The target was a PRC-barrel domain-containing protein from Bradyrhizobium.

Target sequence: MKGNIFNSKGIHVGVIVGREIFDRNGTKLYDLKGINIYRLSGELVGHLSDASGSDKRLDKATDRLFR

Starting sequence of the 86-residue minibinder: SIPEIRRKIREKQRVQAIIVVVLRILESIQALIKSYPPDTRRGRRIRRILDNIKKPLVRIFVRLADRVFELEAEIDELKKEEGLNN

Here is the predicted structure of the unmutated complex.
Amino acid sequence: MKGNIFNSKGIHVGVIVGREIFDRNGTKLYDLKGINIYRLSGELVGHLSDASGSDKRLDKATDRLFR
Amino acid sequence: SIPEIRRKIREKQRVQAIIVVVLRILESIQALIKSYPPDTRRGRRIRRILDNIKKPLVRIFVRLADRVFELEAEIDELKKEEGLNN
Repeated sequence: MKGNIFNSKGIHVGVIVGREIFDRNGTKLYDLKGINIYRLSGELVGHLSDASGSDKRLDKATDRLFR
Repeated sequence: SIPEIRRKIREKQRVQAIIVVVLRILESIQALIKSYPPDTRRGRRIRRILDNIKKPLVRIFVRLADRVFELEAEIDELKKEEGLNN
């Protein structure tokens, strides 16, 4: 899976490559299993929307996961 | 103009083809990382080297994605000027 992540304000905040989430500088931030977002430690910290498109828009509660 | 729209569509397609290649390389690097043991000194060293290679490739993906967004906006604007929007 690949895609772009936009925050609730429509700002491009990160990308998905395979099952990994990166910031715009290429730093790996999270792991992704299905729609579930995990810290590198393994802690579940949020969910992406279940929309089927390649680009993801965060809801306001999920914005906190990205700068 | 119609020819300018066609040129920008071709450029977008070329950029999208490069994105496919970059993403295939990134996925291959991740698969290679998984083949090395995380609990040995040599395995950790190799994983770190491969992680360092992934970072600039992800940055390249971000730049290419931004270029696609720019081209889409330019194409849409030119289509408005030509009366081609749906």

Every structure and binding outcome described here was predicted computationally, not measured.

The first mutant carried alanine in place of Glu27, in helix 1 of the binder, and predicted affinity decreased. The glutamate had only grazed target Met1 and Gly18, yet without it the binder could not be placed reliably on the target. Such marginal contacts did not explain the loss. The starting design remained the parent sequence, meaning the best design so far, from which each mutant was made and against which it was judged.

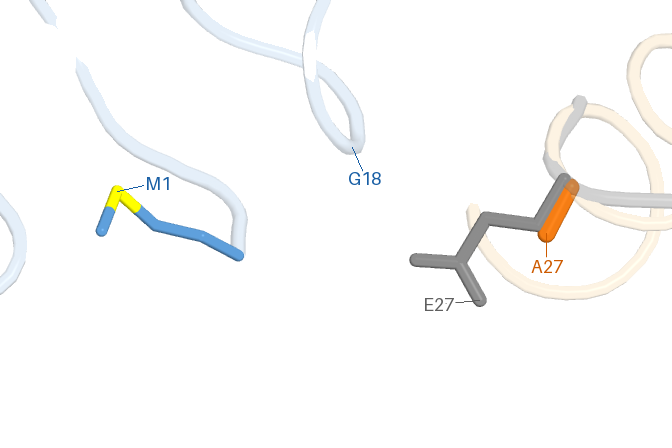
Alanine in place of binder Glu27, overlaid on the parent pose near target Met1 and Gly18, with the old side chain gray, the new one orange and target residues blue. Throughout, dashed lines are the polar contacts of just the one model drawn; a bond that most other predictions lack is treated as absent in the text.

Leucine in place of Lys55, in helix 2 of the binder, was predicted to be damaging. The lysine had rested against target Gly26, whereas the mutant had no dependable binding mode. Glycine leaves its backbone exposed, and a long, flexible lysine may have fitted that partly polar surface better than a branched hydrocarbon.

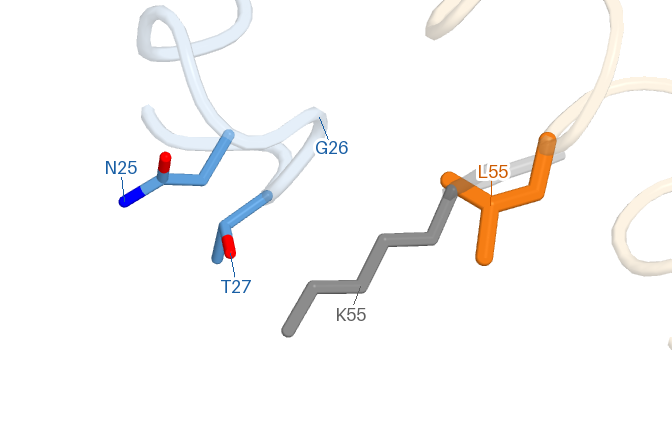
Leucine in place of binder Lys55, with target Asn25, Gly26 and Thr27.

With leucine in place of Ile19 and lysine in place of Leu23, both in helix 1, predicted affinity decreased. Ile19 had made no consistent contact, while Leu23 had packed against target Val17. The mutant's position on the target was uncertain. A long, charged side chain beside the nonpolar valine was a plausible cause, but the two mutations were not separated.

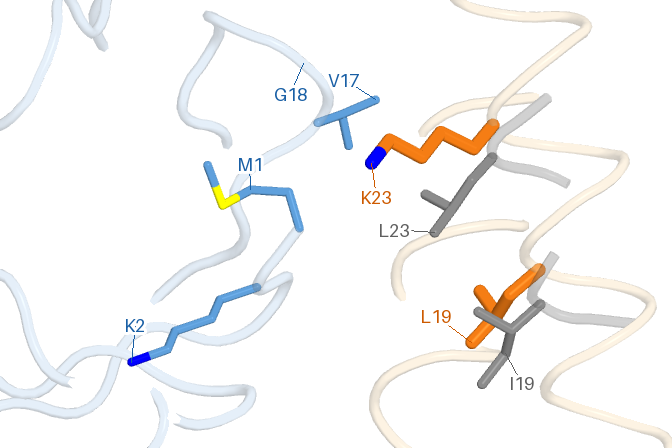
Leucine in place of binder Ile19 and lysine in place of Leu23, with target Met1, Lys2, Val17 and Gly18.

Asparagine in place of Phe69, in helix 2, decreased predicted affinity. The phenylalanine ring had lain against target Asn4, Phe6 and His12, and no convincing complex emerged without it. A small polar amide probably could not replace the broad surface that the ring offered to this partly aromatic patch.

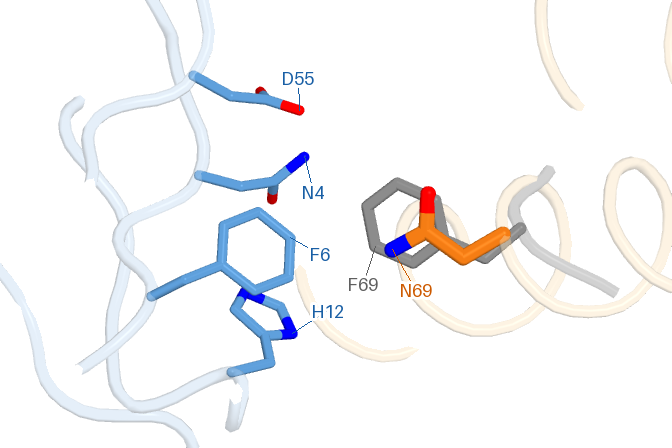
Asparagine in place of binder Phe69, with target Asn4, Phe6, His12 and Asp55.

Glycine in place of Arg59, also in helix 2, was predicted to be damaging. The arginine had packed against target Asn25, and the mutant could not be positioned with confidence. Glycine removes the side chain and also tends to destabilize helices, so either effect could have contributed.

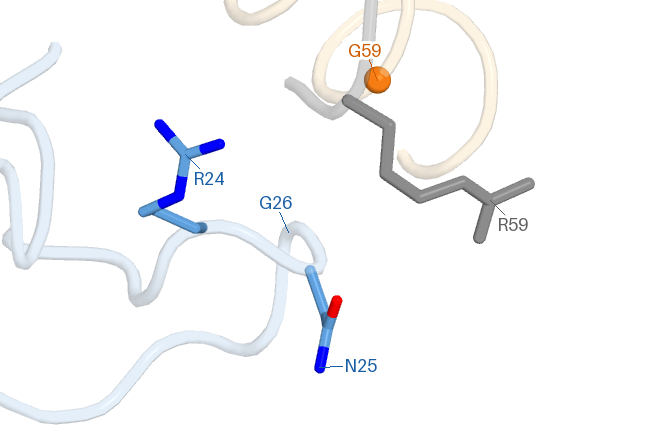
Glycine in place of binder Arg59, overlaid on the parent pose near target Arg24, Asn25 and Gly26.

The next mutant had serine in place of Asp66, and its predicted affinity decreased. From helix 2, the aspartate had formed a hydrogen bond with target His12 and a salt bridge with target Arg24. No reliable contacts could be assigned to the serine. Its hydroxyl can form hydrogen bonds but carries no charge, which suggested that the pairing with the arginine mattered.

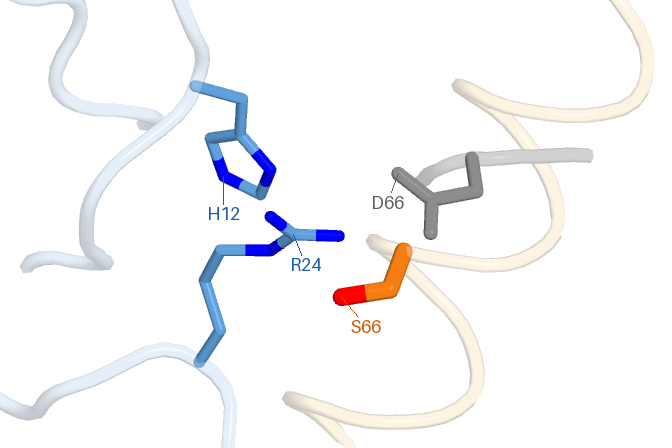
Serine in place of binder Asp66, with target His12 and Arg24.

Glutamine in place of Leu23 together with tyrosine in place of Val58 was predicted to be damaging. Leu23 had contacted target Val17, and Val58, in helix 2, had sat against target Phe22 and Gly26. The mutant gave no well-defined complex. The much larger tyrosine may have crowded the valine's site, although its effect could not be distinguished from that of the glutamine.

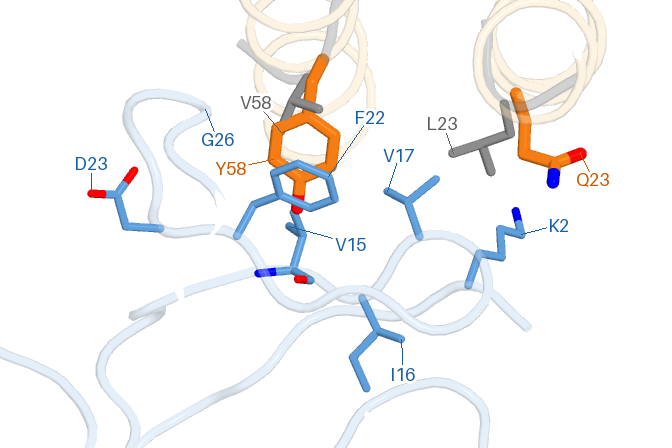
Glutamine in place of binder Leu23 and tyrosine in place of Val58, overlaid on the parent pose near target Lys2, Val17, Phe22 and Gly26.

Histidine in place of Leu23, as a single mutation, decreased predicted affinity. The leucine's packing against target Val17 gave way to an uncertain arrangement of the two proteins. One interpretation was that a rigid ring fitted poorly at this point on helix 1.

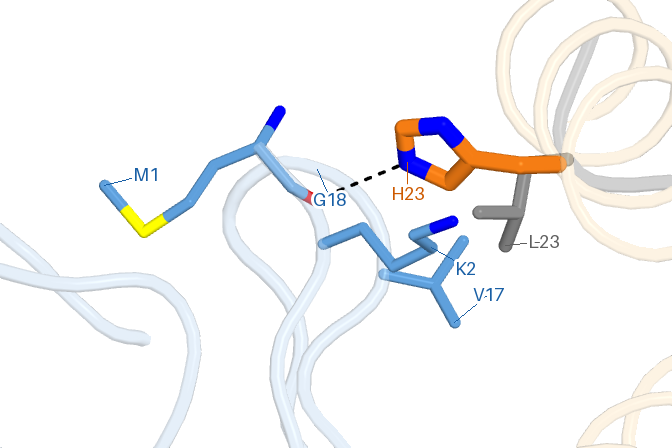
Histidine in place of binder Leu23, with target Met1, Lys2, Val17 and Gly18.

When phenylalanine in place of Leu23 was combined with serine in place of Phe69, predicted affinity decreased. The original residues had contacted target Val17 and the target patch of Asn4, Phe6 and His12, respectively, and the mutant lacked a trustworthy placement. Both mutations echoed earlier single ones, adding a ring at position 23 and removing one at position 69, so either could have been responsible.

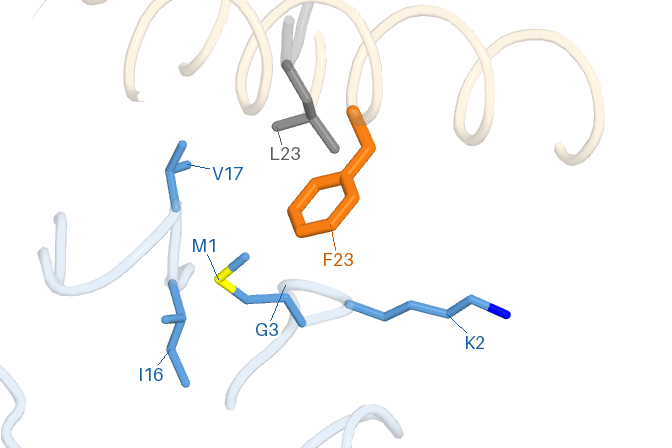
Phenylalanine in place of binder Leu23, with target Met1, Lys2, Gly3, Ile16 and Val17.

Serine in place of Lys55 was predicted to be damaging. The parent's lysine had touched target Gly26, but the mutant's interface was unresolved. Since neither nonpolar leucine nor small, polar serine had substituted for it, the lysine's length or positive charge appeared to be useful.

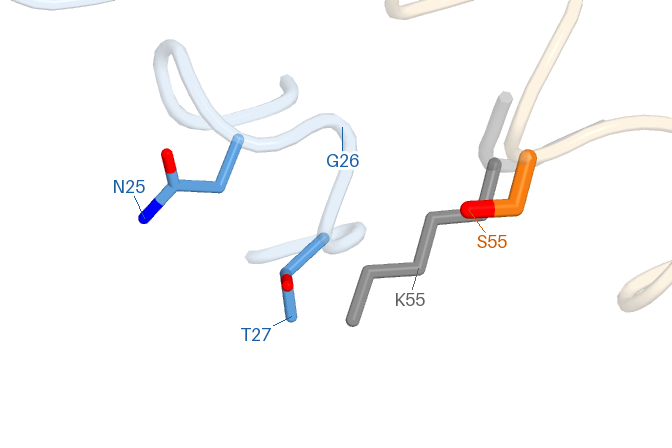
Serine in place of binder Lys55, overlaid on the parent pose near target Asn25, Gly26 and Thr27.

A mutant with isoleucine in place of Val22 and alanine in place of Lys54 showed decreased predicted affinity. Val22, in helix 1, had no persistent partner on the target, while Lys54, in helix 2, had formed a salt bridge with target Glu20. No reliable complex was obtained. Alanine may have been too short to reach the target, but an effect of the isoleucine could not be excluded.

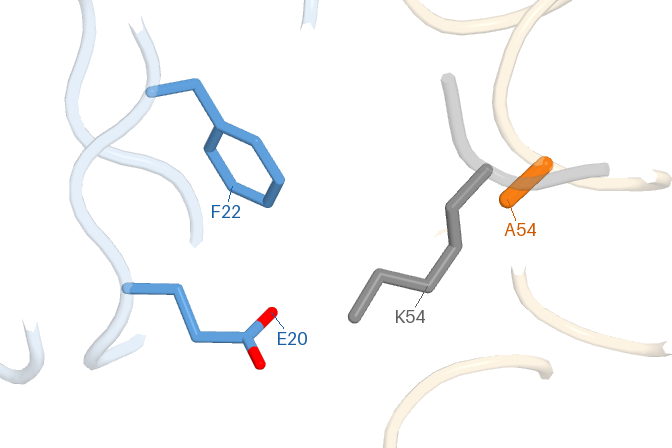
Alanine in place of binder Lys54, overlaid on the parent pose near target Glu20 and Phe22.

With serine in place of Val58, predicted affinity decreased. The valine had fitted against target Phe22 and Gly26, and the binding mode became uncertain without it. Serine is smaller and more polar, and probably offered too little hydrophobic surface to the aromatic ring.

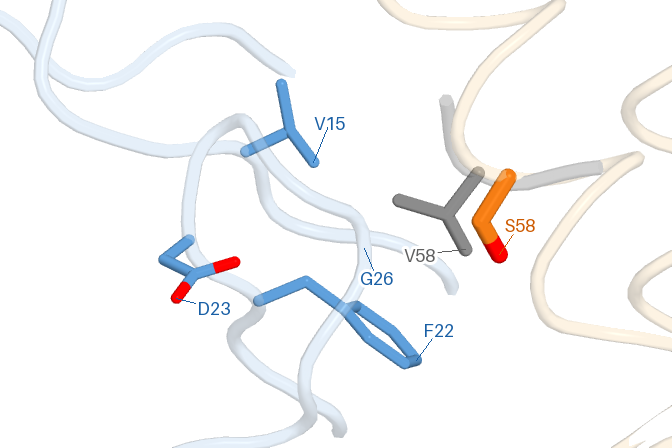
Serine in place of binder Val58, overlaid on the parent pose near target Val15, Phe22, Asp23 and Gly26.

Asparagine in place of Val58 was also predicted to be damaging. No dependable contacts replaced those with target Phe22 and Gly26. Asparagine is closer to valine in size than serine is, so the result pointed to polarity: burying an amide is costly unless it finds hydrogen-bonding partners.

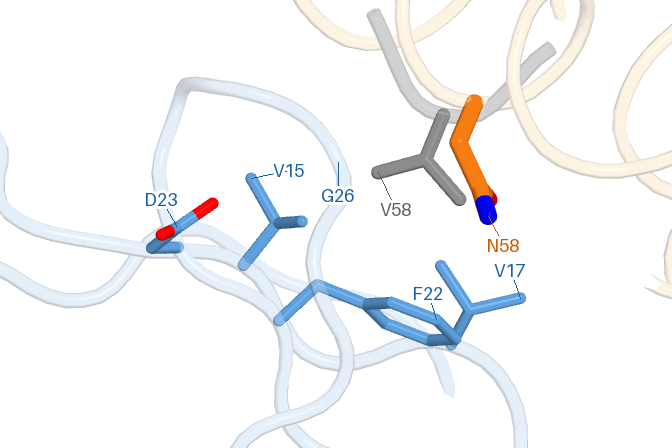
Asparagine in place of binder Val58, overlaid on the parent pose near target Val15, Val17, Phe22 and Gly26.

Serine in place of Leu26, paired with proline in place of Asp66, decreased predicted affinity. Leu26, in helix 1, had packed against target Val17, and Asp66 had engaged target His12 and Arg24. The mutant could not be docked convincingly. Lost hydrophobic packing, lost charge and distortion of helix 2 by proline were all possible causes.

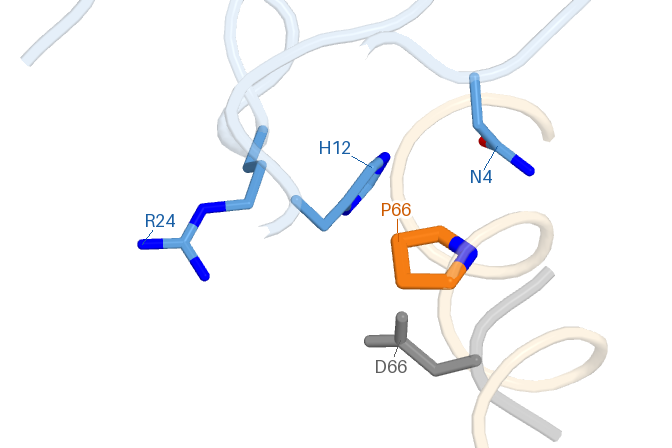
Proline in place of binder Asp66, with target Asn4, His12 and Arg24.

The combination of glycine in place of Val58 and histidine in place of Phe61 was predicted to be damaging. About a turn apart on helix 2, Val58 had covered target Phe22 and Gly26, and Phe61 target Val15 and Val17. The mutant's orientation was unclear. Both mutations reduced the nonpolar surface facing this hydrophobic region, a likely explanation that did not single out either one. The parent sequence was still the starting design.

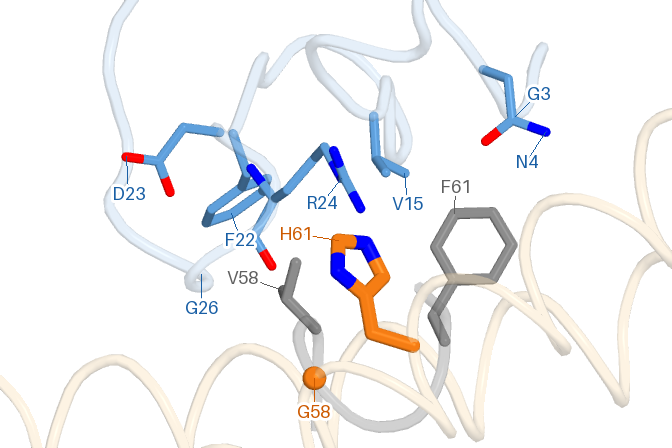
Glycine in place of binder Val58 and histidine in place of Phe61, with target residues including Val15, Phe22 and Gly26.

Glutamine in place of Lys54 greatly increased predicted affinity. The lysine had formed a salt bridge with target Glu20, whereas the glutamine packed against target Phe22. Elsewhere, binder Asp66 lost its hydrogen bond to target His12. Exposed salt bridges often contribute little because water competes for both charges, and a neutral side chain long enough to reach the aromatic ring may have suited this site better. This mutant became the parent sequence.

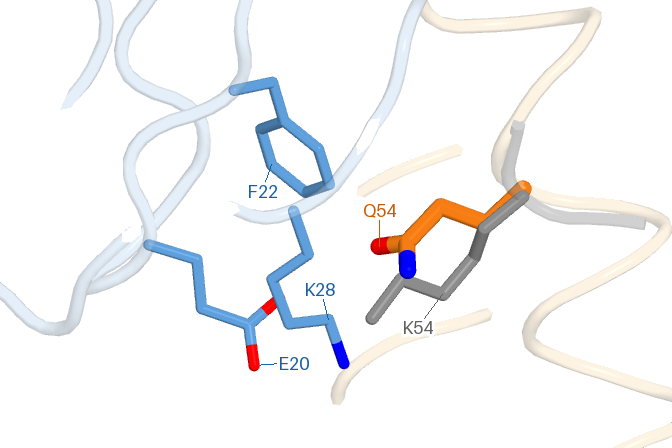
Glutamine in place of binder Lys54, with target Glu20, Phe22 and Lys28.

With lysine in place of Gln54 and glutamate in place of Asp66, predicted affinity decreased sharply. The parent's Gln54 had contacted target Phe22, and its Asp66 had paired with target Arg24, but the mutant had no credible placement. Reversing the preceding mutation could have accounted for a loss this large, so the effect of the longer acidic side chain at position 66 remained unknown.

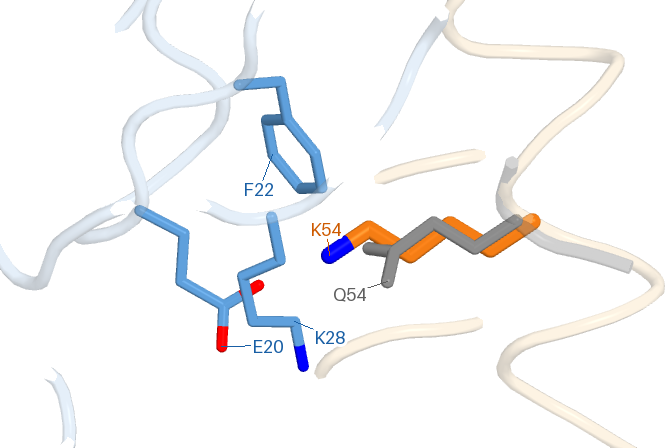
Lysine in place of binder Gln54, overlaid on the parent pose near target Glu20, Phe22 and Lys28.

Histidine in place of Lys55, made in the Gln54 parent sequence, was predicted to be highly damaging. The histidine lay against target Gly26, as the lysine had, while binder Gln30, in helix 1, lost a hydrogen bond to target Glu20. These modest changes did not fully explain the size of the effect, although the result again fitted a preference for a long, positively charged residue at position 55.

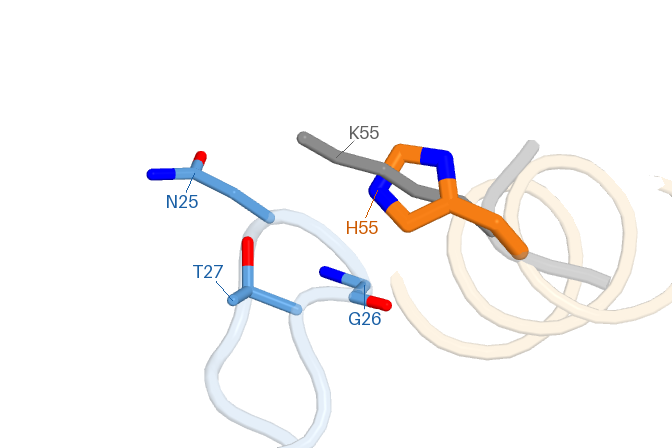
Histidine in place of binder Lys55, with target Asn25, Gly26 and Thr27.

Aspartate in place of Val20 together with alanine in place of Leu23 was predicted to be advantageous. Val20, in helix 1, had made no lasting contact, whereas the aspartate packed against target Lys2 and formed a salt bridge with it. In the parent sequence, Leu23 had touched target Lys2 and Val17, and the alanine kept only the Lys2 contact.

Other helix 1 contacts changed as well. Binder Ile19 now met target Lys2, and binder Glu27 gained a hydrogen bond to the backbone of target Met1. Binder Gln30 stopped packing against target Val17 and exchanged its hydrogen bond to target Glu20 for a packing contact. The small alanine may have made room for the new charge pair, but neither mutation was tested alone. Both were carried forward.

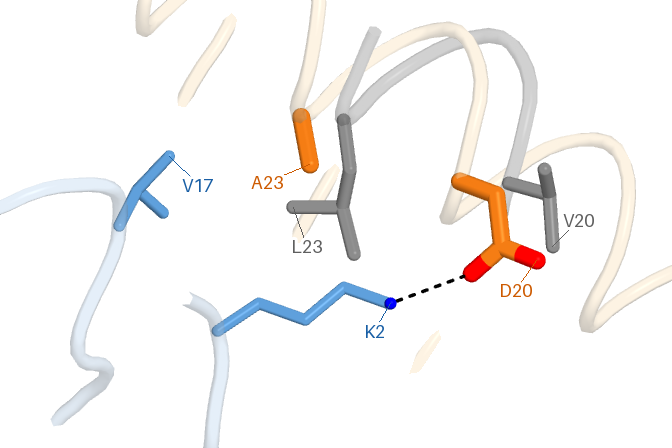
Aspartate in place of binder Val20 and alanine in place of Leu23, with target Lys2 and Val17.

This mutant was the best design overall. It differed from the starting sequence in carrying Asp20, Ala23 and Gln54, and its predicted affinity was far higher.

Final sequence: SIPEIRRKIREKQRVQAIIDVVARILESIQALIKSYPPDTRRGRRIRRILDNIQKPLVRIFVRLADRVFELEAEIDELKKEEGLNN

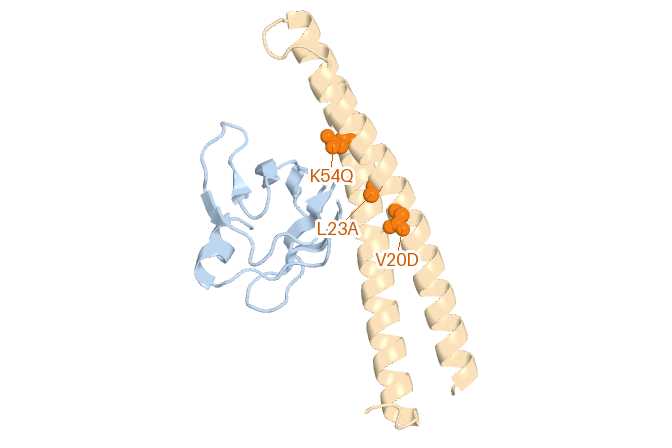
The whole final complex, with the target pale blue, the binder pale orange and the mutated binder side chains Asp20, Ala23 and Gln54 as orange spheres.

The final interface was modelled with confidence and centred on the target's strand residues Val15, Val17 and Phe22, which were covered by binder Leu26, Gln54, Val58, Phe61 and Val62. Binder Phe69 extended the packing to target Asn4, Phe6 and His12. Salt bridges joined binder Asp20, Asp51 and Asp66 to target Lys2, Lys28 and Arg24, respectively, and binder Glu27, Gln30 and Arg59 formed hydrogen bonds with the target backbone. Binder positions 30, 51 and 62 were never mutated, and 26 and 61 only in double mutants, so their roles rested mainly on the modelled structure.

The predictions therefore favored a binder with a hydrophobic centre, including a compact valine at position 58, flanked by an aromatic ring at 69 and neutral glutamine rather than lysine at 54. Around it, they favored retaining Glu27, Lys55, Arg59 and Asp66, and combining an acidic residue at 20 with a small one at 23 opposite target Lys2. They disfavored polar side chains at 58, small polar ones at 69, loss of the negative charge at 66, glycine at 59, every tested replacement of Lys55 and, on evidence drawn mostly from double mutants, rings or long polar side chains at 23.